Nanobody mutants against transmembrane protein 256 homolog

The target is transmembrane protein 256 homolog from Mesangiospermae.

Target sequence: MRMVIPTDPMLWHKVAAVSGVAALGLGTYGAHMFRPQNPRYKEIWQTASLYHLVHTAALVGAPITKRPNIFGGLLTTGIVLFSGTCYTVAYLEDRKFSSPAPIGGFAFIAAWASLLF

Starting nanobody, numbered sequentially along the chain: EVQLVESGGRLVRTGGSLRLSCAASGRTEMIMAEGWFRQAPGKEREVVAAIVPEVGATWHADFVKGRFTISRDNAKNTVYLQMNSLKPEDTAVYYCAAYANVGDWSASLYWGQGTQVTVSS

Predicted structure:
């Protein structure tokens, strides 16, 4: 007998699938093709890639959590705002666009905290 | 439907101390995380500290570690930022923020109006 999940379990698996393919592509680019002038930006890219992959893996588990849409939504927000911003900052080598990253990091914290409810 | 109101920002001298407060009202039982952000003129908004009310876990940014402490009084739904050893670079508008579940499908990010902290030399 399958556990009944109150939300569409395929939503967060589909989001995880898209995010996972993107994370592998961006990680491959970062490892092999991204050559920033300041090597600090390669470190920023690597951090973005790490957080992207880790939280994508967590998305696979969202359907079995107590609040799948909260957990999945906050993880997705964190991926977009934290990892996406860090990729952008690293690619452009310009911290001018870094302001969404702290909000994304806070979203990750809230995602993990949501599991306590 | 969570309201956040900051208070306590004022002018202080270098080396001084200040305690900021953020009172939460509305559907506060659904707050998953609270934190303090700051934004200096012409600079990016940055996270200062965060707290998970359910268990009391805290996180502090490296640039404030040892000087600032986040805490929460769960009975009053109030989060605090104790700021010690203040420096001129701490001058900023400080914002309280919370992620709260306000529906089956959403957690929303709520902001207070901000409180100005000015550190003079």
């Amino acid at each position: 007998m399958r556990m009944v999940i109150p939300t569409d379990p395929m939503l967060w698996h589909k989001v995880a699938a898209v995010s996972g393919v993107a994370a592998l592509g961006l990680g491959t680019y970062g490892a092999h093709m991204f050559r920033p002038q300041n090597p600090r930006y390669k470190e920023i890219w690597q951090t973005a890639s790490l957080y992207h992959l880790v939280h994508t893996a967590a998305l696979v588990g969202a359907p079995i959590t107590k609040r799948p849409n909260i957990f999945g939504g906050l993880l997705t927000t964190g991926i977009v705002l934290f990892s996406g911003t860090c990729y952008t900052v690293a690619y452009l080598e310009d911290r001018k666009f870094s302001s969404p990253a702290p909000i994304g990091g806070f979203a990750f914290i809230a995602a993990w905290a949501s599991l306590l409810f | 439907e969570v309201q956040l109101v900051e208070s306590g920002g004022r002018l202080v001298r270098t080396g001084g101390s200040l305690r900021l407060s953020c009172a939460a009202s509305g559907r506060t039982e659904m707050i998953m995380a609270e934190g303090w952000f700051r934004q200096a003129p012409g600079k990016e908004r940055e996270v200062v500290a965060a707290i998970v009310p359910e268990v009391g876990a805290t996180w502090h940014a490296d640039f404030v570690k040892g000087r600032f402490t986040i805490s929460r009084d769960n009975a009053k739904n109030t989060v605090y930022l104790q700021m010690n050893s203040l420096k001129p670079e701490d001058t900023a508008v400080y914002y309280c923020a919370a992620y709260a579940n306000v529906g089956d499908w959403s957690a929303s990010l709520y902001w207070g109006q901000g409180t100005q902290v000015t550190v003079s030399s």

All structures and binding outcomes here come from computed models of the complex, and none has been measured.

1. Provided Ala98→Leu is present, the binder's hold on the target is predicted to loosen. This CDR3 alanine only grazes target Phe106, and the leucine mutant cannot be placed reliably on the target. A bulky side chain may not fit here, though there are no trustworthy contacts to check that against. The starting design remains the parent sequence.

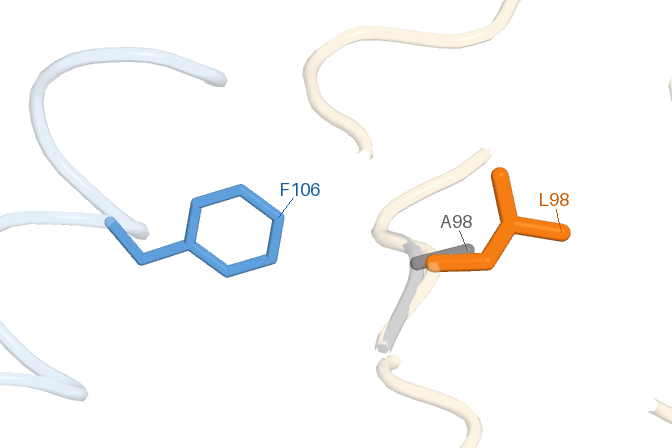
Ala98→Leu laid onto the parent's pose near target Phe106, with the old side chain gray, the new one orange and target residues blue. These views use one predicted model apiece and draw its polar contacts as dashes; the text goes by what most predictions agree on, which may be fewer bonds.

2. My guess from the model is that Asp104→Ala weakens binding. The CDR3 aspartate makes only marginal contact with target Asn69, yet without it no convincing binding mode emerges. So faint a contact doesn't explain the loss; perhaps the carboxylate helps shape the loop. Asp104 stays.

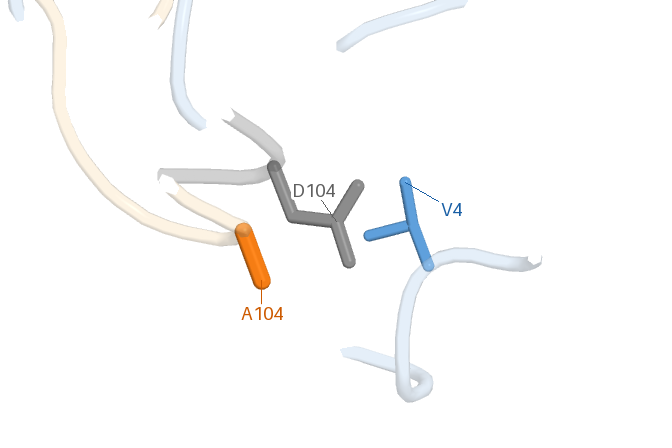
Asp104→Ala, shown with target Val4.

3. Mutant Glu54→Lys behaves in the prediction as a greatly improved binder. The CDR2 glutamate rests against target Leu116, whereas lysine also hydrogen-bonds to that residue's backbone and reaches Phe117. Elsewhere, binder Trp105 loses touch with target Leu11. The modelled target chain ends at Phe117, so a positive side chain plausibly suits the terminal carboxylate much better than a negative one. This becomes the parent sequence.

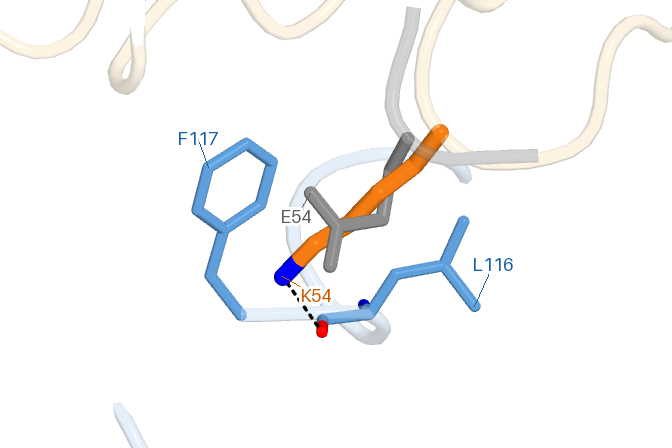
Glu54→Lys beside target Leu116 and Phe117.

4. In the Ala98→Glu/Asn101→Leu/Ser106→Thr mutant, predicted recognition of the target is far poorer than in the parent sequence. Of these CDR3 swaps, only Leu101 firms up a contact, with target Ile70; positions 98 and 106 remain peripheral. Meanwhile binder Met32 leaves Ile70, and binder Glu44 and Lys54 lose their hydrogen bonds to target Ser99 and Leu116. That suggests a wider disturbance, which can't be pinned on any one swap. None is kept.

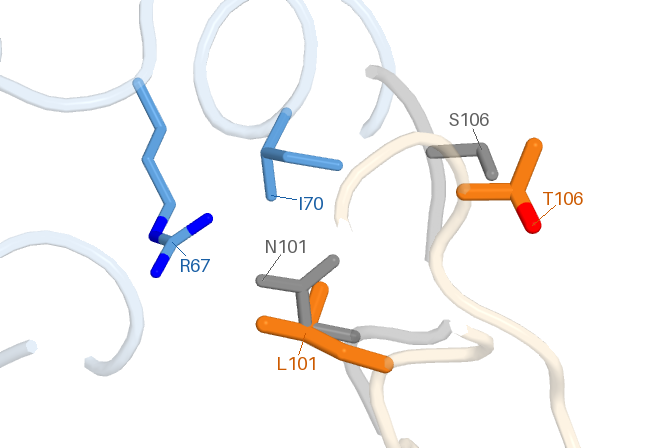
Asn101→Leu/Ser106→Thr with target Arg67 and Ile70.

5. The model says Met32→Leu leaves the interface about as strong as before. In CDR1, methionine spans target Ile70, Leu74, Ala110, Ser114 and Phe117. The shorter leucine gives up Ile70 and Leu74 but holds the rest, which apparently suffices. With no clear gain, the parent sequence is unchanged.

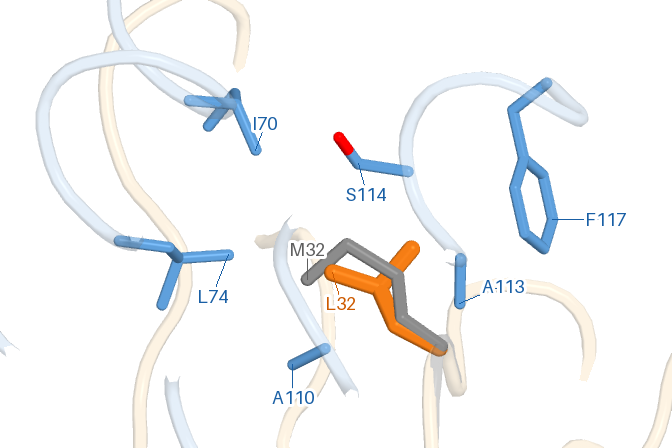
Met32→Leu among target Ile70, Leu74, Ala110, Ser114 and Phe117.

6. Provided Trp105→Asp is present, the binder's grip is expected to tighten. The CDR3 tryptophan lies against target Val4, Thr7 and Asn69. Aspartate instead settles beside target Arg67, Pro68 and Asn69, hydrogen-bonding to the Asn69 side chain and the backbone of Asn69 and Ile70. A small acceptor suits the exposed amides at the start of a helix, which may outweigh the loss of binder Lys54's hydrogen bond to target Leu116. The swap is carried forward.

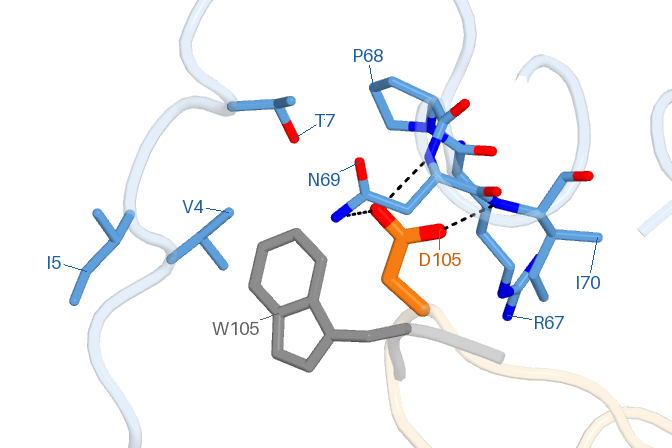
Trp105→Asp with target Val4, Thr7, Arg67, Pro68, Asn69 and Ile70.

7. Going by the prediction, my guess is that Tyr99→Leu weakens binding. The CDR3 tyrosine covers target Leu74, Phe106, Ala107 and Ala110, and leucine no longer reaches Ala107. Thinner coverage of this nonpolar patch may be the cost, even though binder Lys54 regains its hydrogen bond to target Leu116. The swap is dropped.

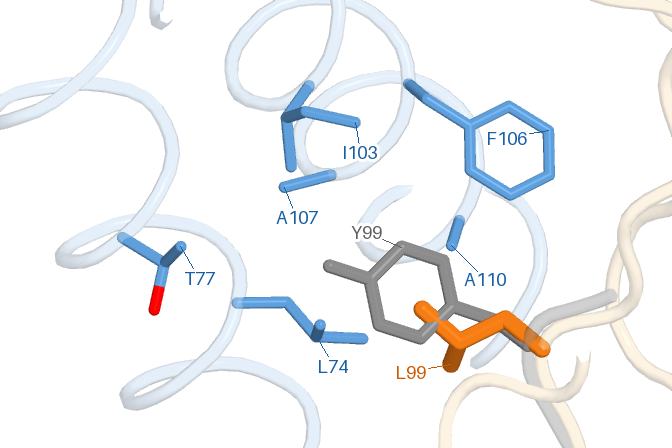
Tyr99→Leu facing target Leu74, Phe106, Ala107 and Ala110.

8. Mutant Met32→Leu, now made on the parent sequence carrying Asp105, is modelled as an improved binder. Leucine trades target Ile70 for Ala110 while keeping Ser114 and Phe117. Binder Met30 picks up target Arg67 and Phe117, and binder Ala107 meets target Leu74, although Asp105 loses its Arg67 contact and its bonds to the target backbone. The same swap was neutral earlier, so its value seems to depend on how the neighbouring loops settle. Leu32 is kept.

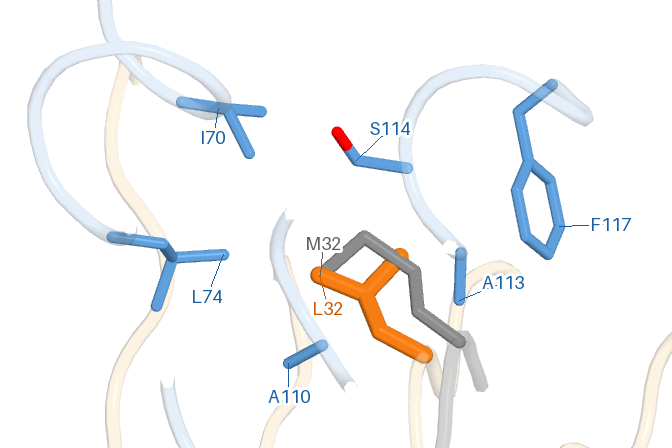
Met32→Leu with target Ile70, Ala110, Ala113, Ser114 and Phe117.

9. In the Glu34→Met/Tyr99→Ile/Asn101→Ile mutant, computed recognition improves over the parent sequence. CDR1 position 34 only brushes target Phe106 either way. In CDR3, Ile99 keeps target Phe106 and Ala110 but loses Leu74 and Ala107, while Ile101 adds target Arg67 and Phe117 to the existing Ile70 contact. Binder Leu32 gains target Ala113, and binder Met30 withdraws from Arg67 and Phe117. Broader nonpolar packing at 101 could offset the smaller residue at 99, but no swap is tested alone. All three go forward.

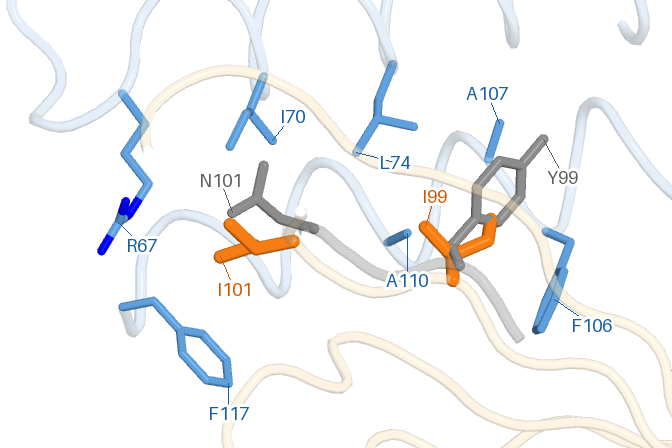
Tyr99→Ile/Asn101→Ile with target Arg67, Ile70, Leu74, Phe106, Ala110 and Phe117.

10. The model says Lys54→Trp weakens the interface. Tryptophan touches target Leu116 and Phe117 just as lysine does, but binder Val55 loses Leu116 and binder Ala107 loses target Leu74. Extra contacts from binder Asp105 to target Arg67, Pro68 and the Asn69 backbone don't compensate. With both glutamate and tryptophan trailing lysine, I infer that this CDR2 site prefers a flexible, positive side chain. Lys54 stays.

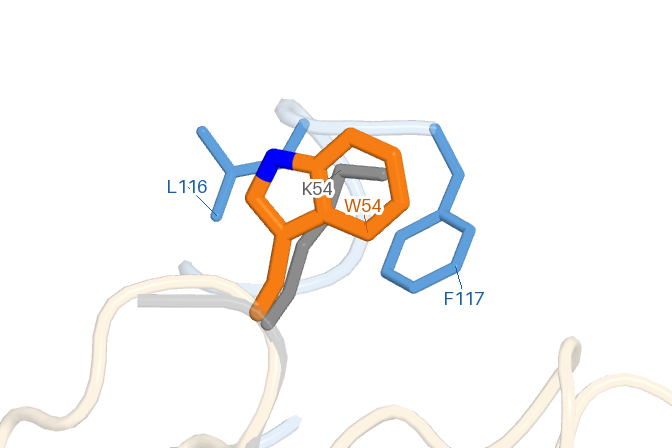
Lys54→Trp beside target Leu116 and Phe117.

11. With Ser106→Leu present, the binder's hold is predicted to stay about the same. The CDR3 serine skims target Ile70, whereas leucine leans on target Arg2, and binder Met30 regains target Phe117. Packing near the target's N-terminus, away from the main helical surface, seems to add little. The swap is not adopted.

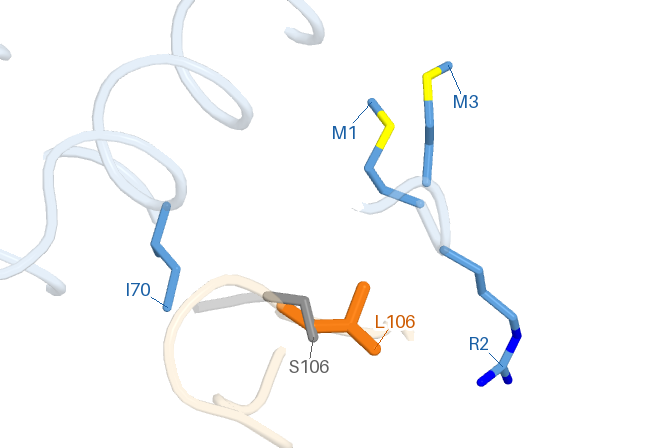
Ser106→Leu with target Met1, Arg2, Met3 and Ile70.

12. My reading of the model is that Leu32→Trp weakens binding severely. Leucine fits against target Ala110, Ala113, Ser114 and Phe117. Tryptophan extends to target Ile70 and Leu74 and replaces the Ala110 packing with a backbone hydrogen bond, while binder Asp105 gains contacts with target Arg67 and Asn69. However, binder Ala33, Val52 and Lys54 come away from target Phe106, Ala113 and Leu116, respectively. The rigid indole probably props CDR1 and CDR2 off that helix, so its richer local contacts are misleading. Leu32 stays.

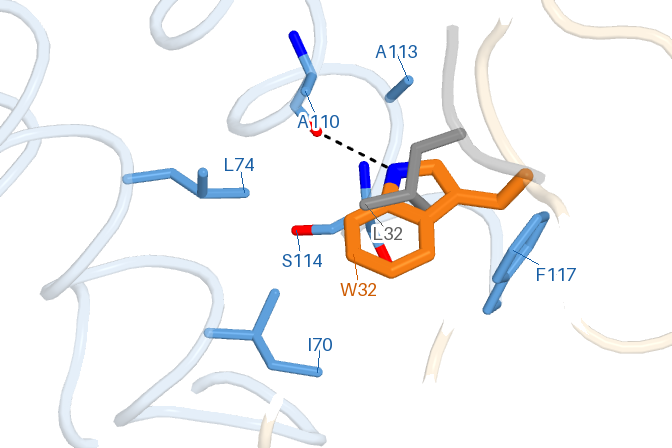
Leu32→Trp among target Ile70, Leu74, Ala110, Ala113, Ser114 and Phe117.

13. Mutant Glu29→Thr behaves in the model much like the parent sequence. Either side chain at this CDR1 position scarcely reaches target Phe117, and the only added contact is between that residue and binder Met30. Charge appears to matter little at this spot on the rim, and Glu29 is retained.

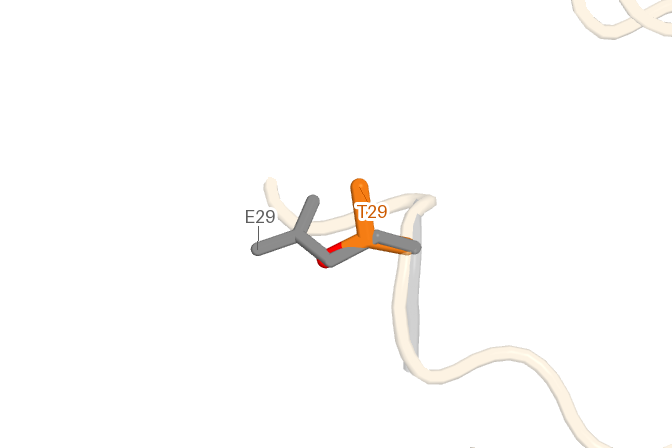
Glu29→Thr, with no target residue near enough to draw.

14. In the Ala98→Thr mutant, predicted recognition is roughly equal to that of the parent sequence. Threonine, like alanine, has only glancing contact with target Phe106. Given the poorer results with leucine and with the combination containing glutamate, this position may tolerate only fairly small residues. The parent keeps alanine.

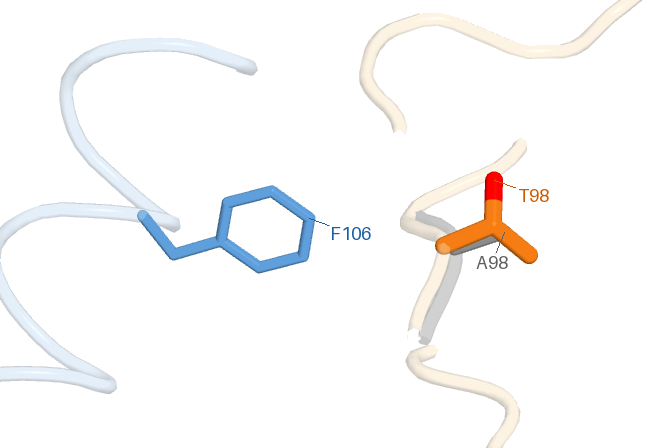
Ala98→Thr near target Phe106.

15. The model says Ala33→Val/Val52→Ser/Ala107→Ile weakens the interface. In CDR1, Val33 adds target Ile109 to Phe106 and Ala110, and in CDR3, Ile107 adds target Ile70 to Leu74. Binder Met30 also gains target Phe117. In CDR2, though, serine all but loses valine's contact with target Ala113. Either that lost nonpolar contact or crowding from the larger residues could be responsible, and the set is discarded.

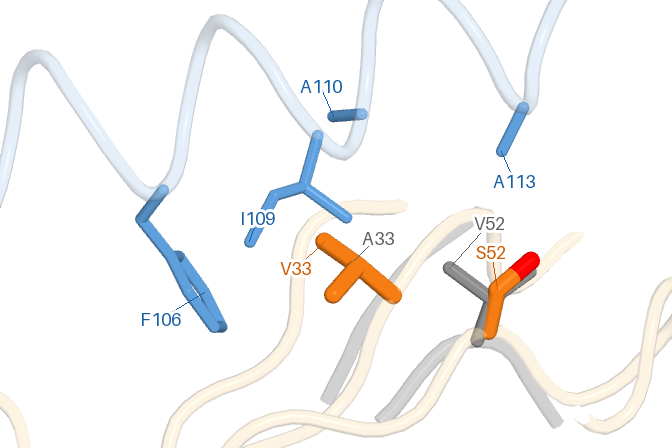
Ala33→Val/Val52→Ser along target Phe106, Ile109, Ala110 and Ala113.

16. Provided Ile31→Arg/Ala33→Pro/Leu109→His is present, the binder's hold is expected to loosen drastically. In the parent's CDR1, Ile31 hardly meets target Phe117 and Ala33 sits on target Phe106 and Ala110; in CDR3, Leu109 covers target Ile103 and Phe106. The mutant has no dependable docked structure, so its contacts can't be read. Proline might distort the backbone, and histidine would bring polarity to a greasy patch, but their effects aren't separated. None is carried forward.

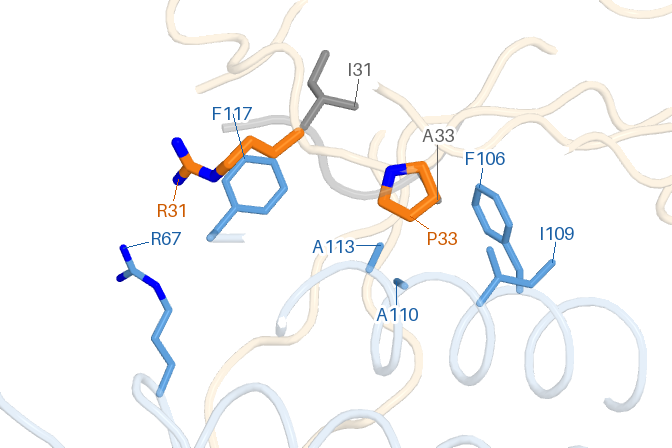
Ile31→Arg/Ala33→Pro laid onto the parent's pose, with target Arg67, Phe106, Ala110 and Phe117.

17. My guess, based on the computed complex, is that Ala50→Ile leaves binding essentially unchanged. The CDR2 alanine already touches target Phe106, and isoleucine extends that contact to target Ile109. There seems to be room for a larger hydrophobic residue but no clear reward for filling it. Ala50 remains.

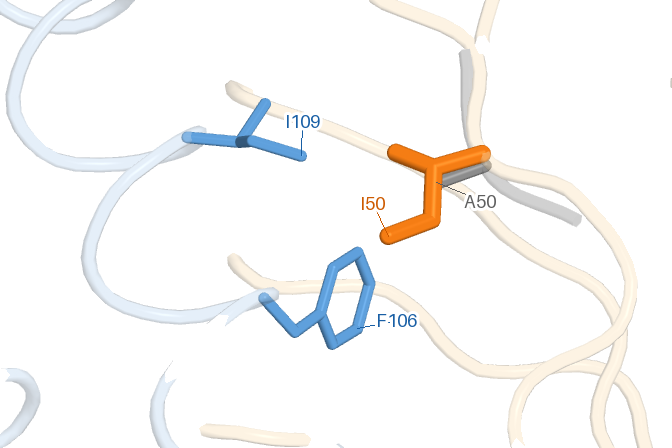
Ala50→Ile against target Phe106 and Ile109.

18. Mutant Met30→Gly/Gly103→Ser/Asp105→Asn is modelled as about equivalent to the parent sequence. Positions 30 in CDR1 and 103 in CDR3 stay at the fringe of the interface, while Asn105 preserves the packing and hydrogen bond with target Asn69. Binder Asp104 gains a salt bridge to target Arg67, and binder Ala107 loses target Leu74. These shifts may cancel, and the parent is unchanged.

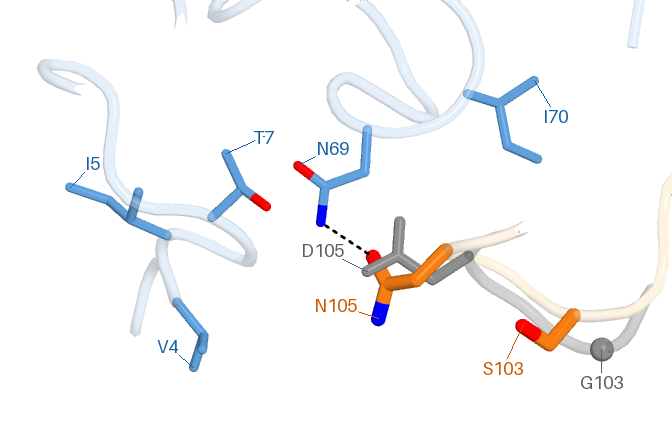
Gly103→Ser/Asp105→Asn with target Val4, Ile5, Thr7, Asn69 and Ile70.

19. In the single Asp105→Asn mutant, predicted recognition is on a par with the parent sequence. The amide lies against target Asn69 and hydrogen-bonds to it, as the carboxylate does. This suggests that compact size and hydrogen bonding matter more here than negative charge. Asp105 stays.

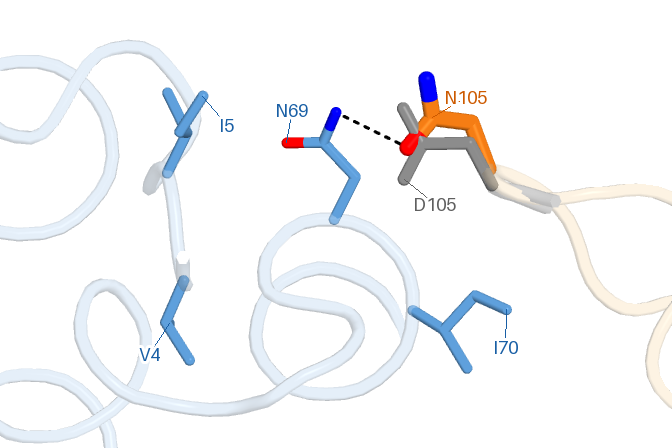
Asp105→Asn with target Val4, Ile5, Asn69 and Ile70.

The best design overall is mutant 9, which differs from the start by Met32→Leu/Glu34→Met/Glu54→Lys/Tyr99→Ile/Asn101→Ile/Trp105→Asp. It is predicted to bind far better than the starting nanobody, with a confidently modelled interface.

Final sequence: EVQLVESGGRLVRTGGSLRLSCAASGRTEMILAMGWFRQAPGKEREVVAAIVPKVGATWHADFVKGRFTISRDNAKNTVYLQMNSLKPEDTAVYYCAAIAIVGDDSASLYWGQGTQVTVSS

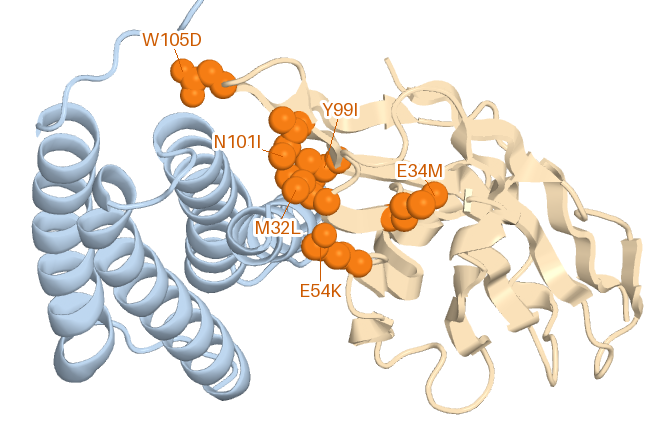
The final complex, with the target pale blue, the binder pale orange and side chains that differ from the start as orange spheres.

The predictions favor a close-fitting nonpolar surface along the target helix from Pro102 to Leu116. Binder Ala33, Phe37, Ala50, Ala97, Ile99 and Leu109 gather around target Phe106. Framework Val47 and Trp111 cover target Pro102 and Ile103, framework Glu44 hydrogen-bonds to target Ser99, and CDR2 Val52 and Val55 meet target Ala113 and Leu116.

Around that core, the models favor a medium-sized hydrophobic residue at binder position 32, lysine at 54 beside the target's C-terminus, and aspartate or asparagine at 105 to pair with target Asn69. Isoleucines at binder positions 99 and 101 are supported only as a package with Met34.

On the binder, the predictions argue against tryptophan at 32, 54 or 105, glutamate at 54, leucine as a lone swap at 98 or 99, and alanine at 104. Extra bulk at 50 or 106 brings no clear predicted benefit, so judge any added contact by what happens to the rest of the interface.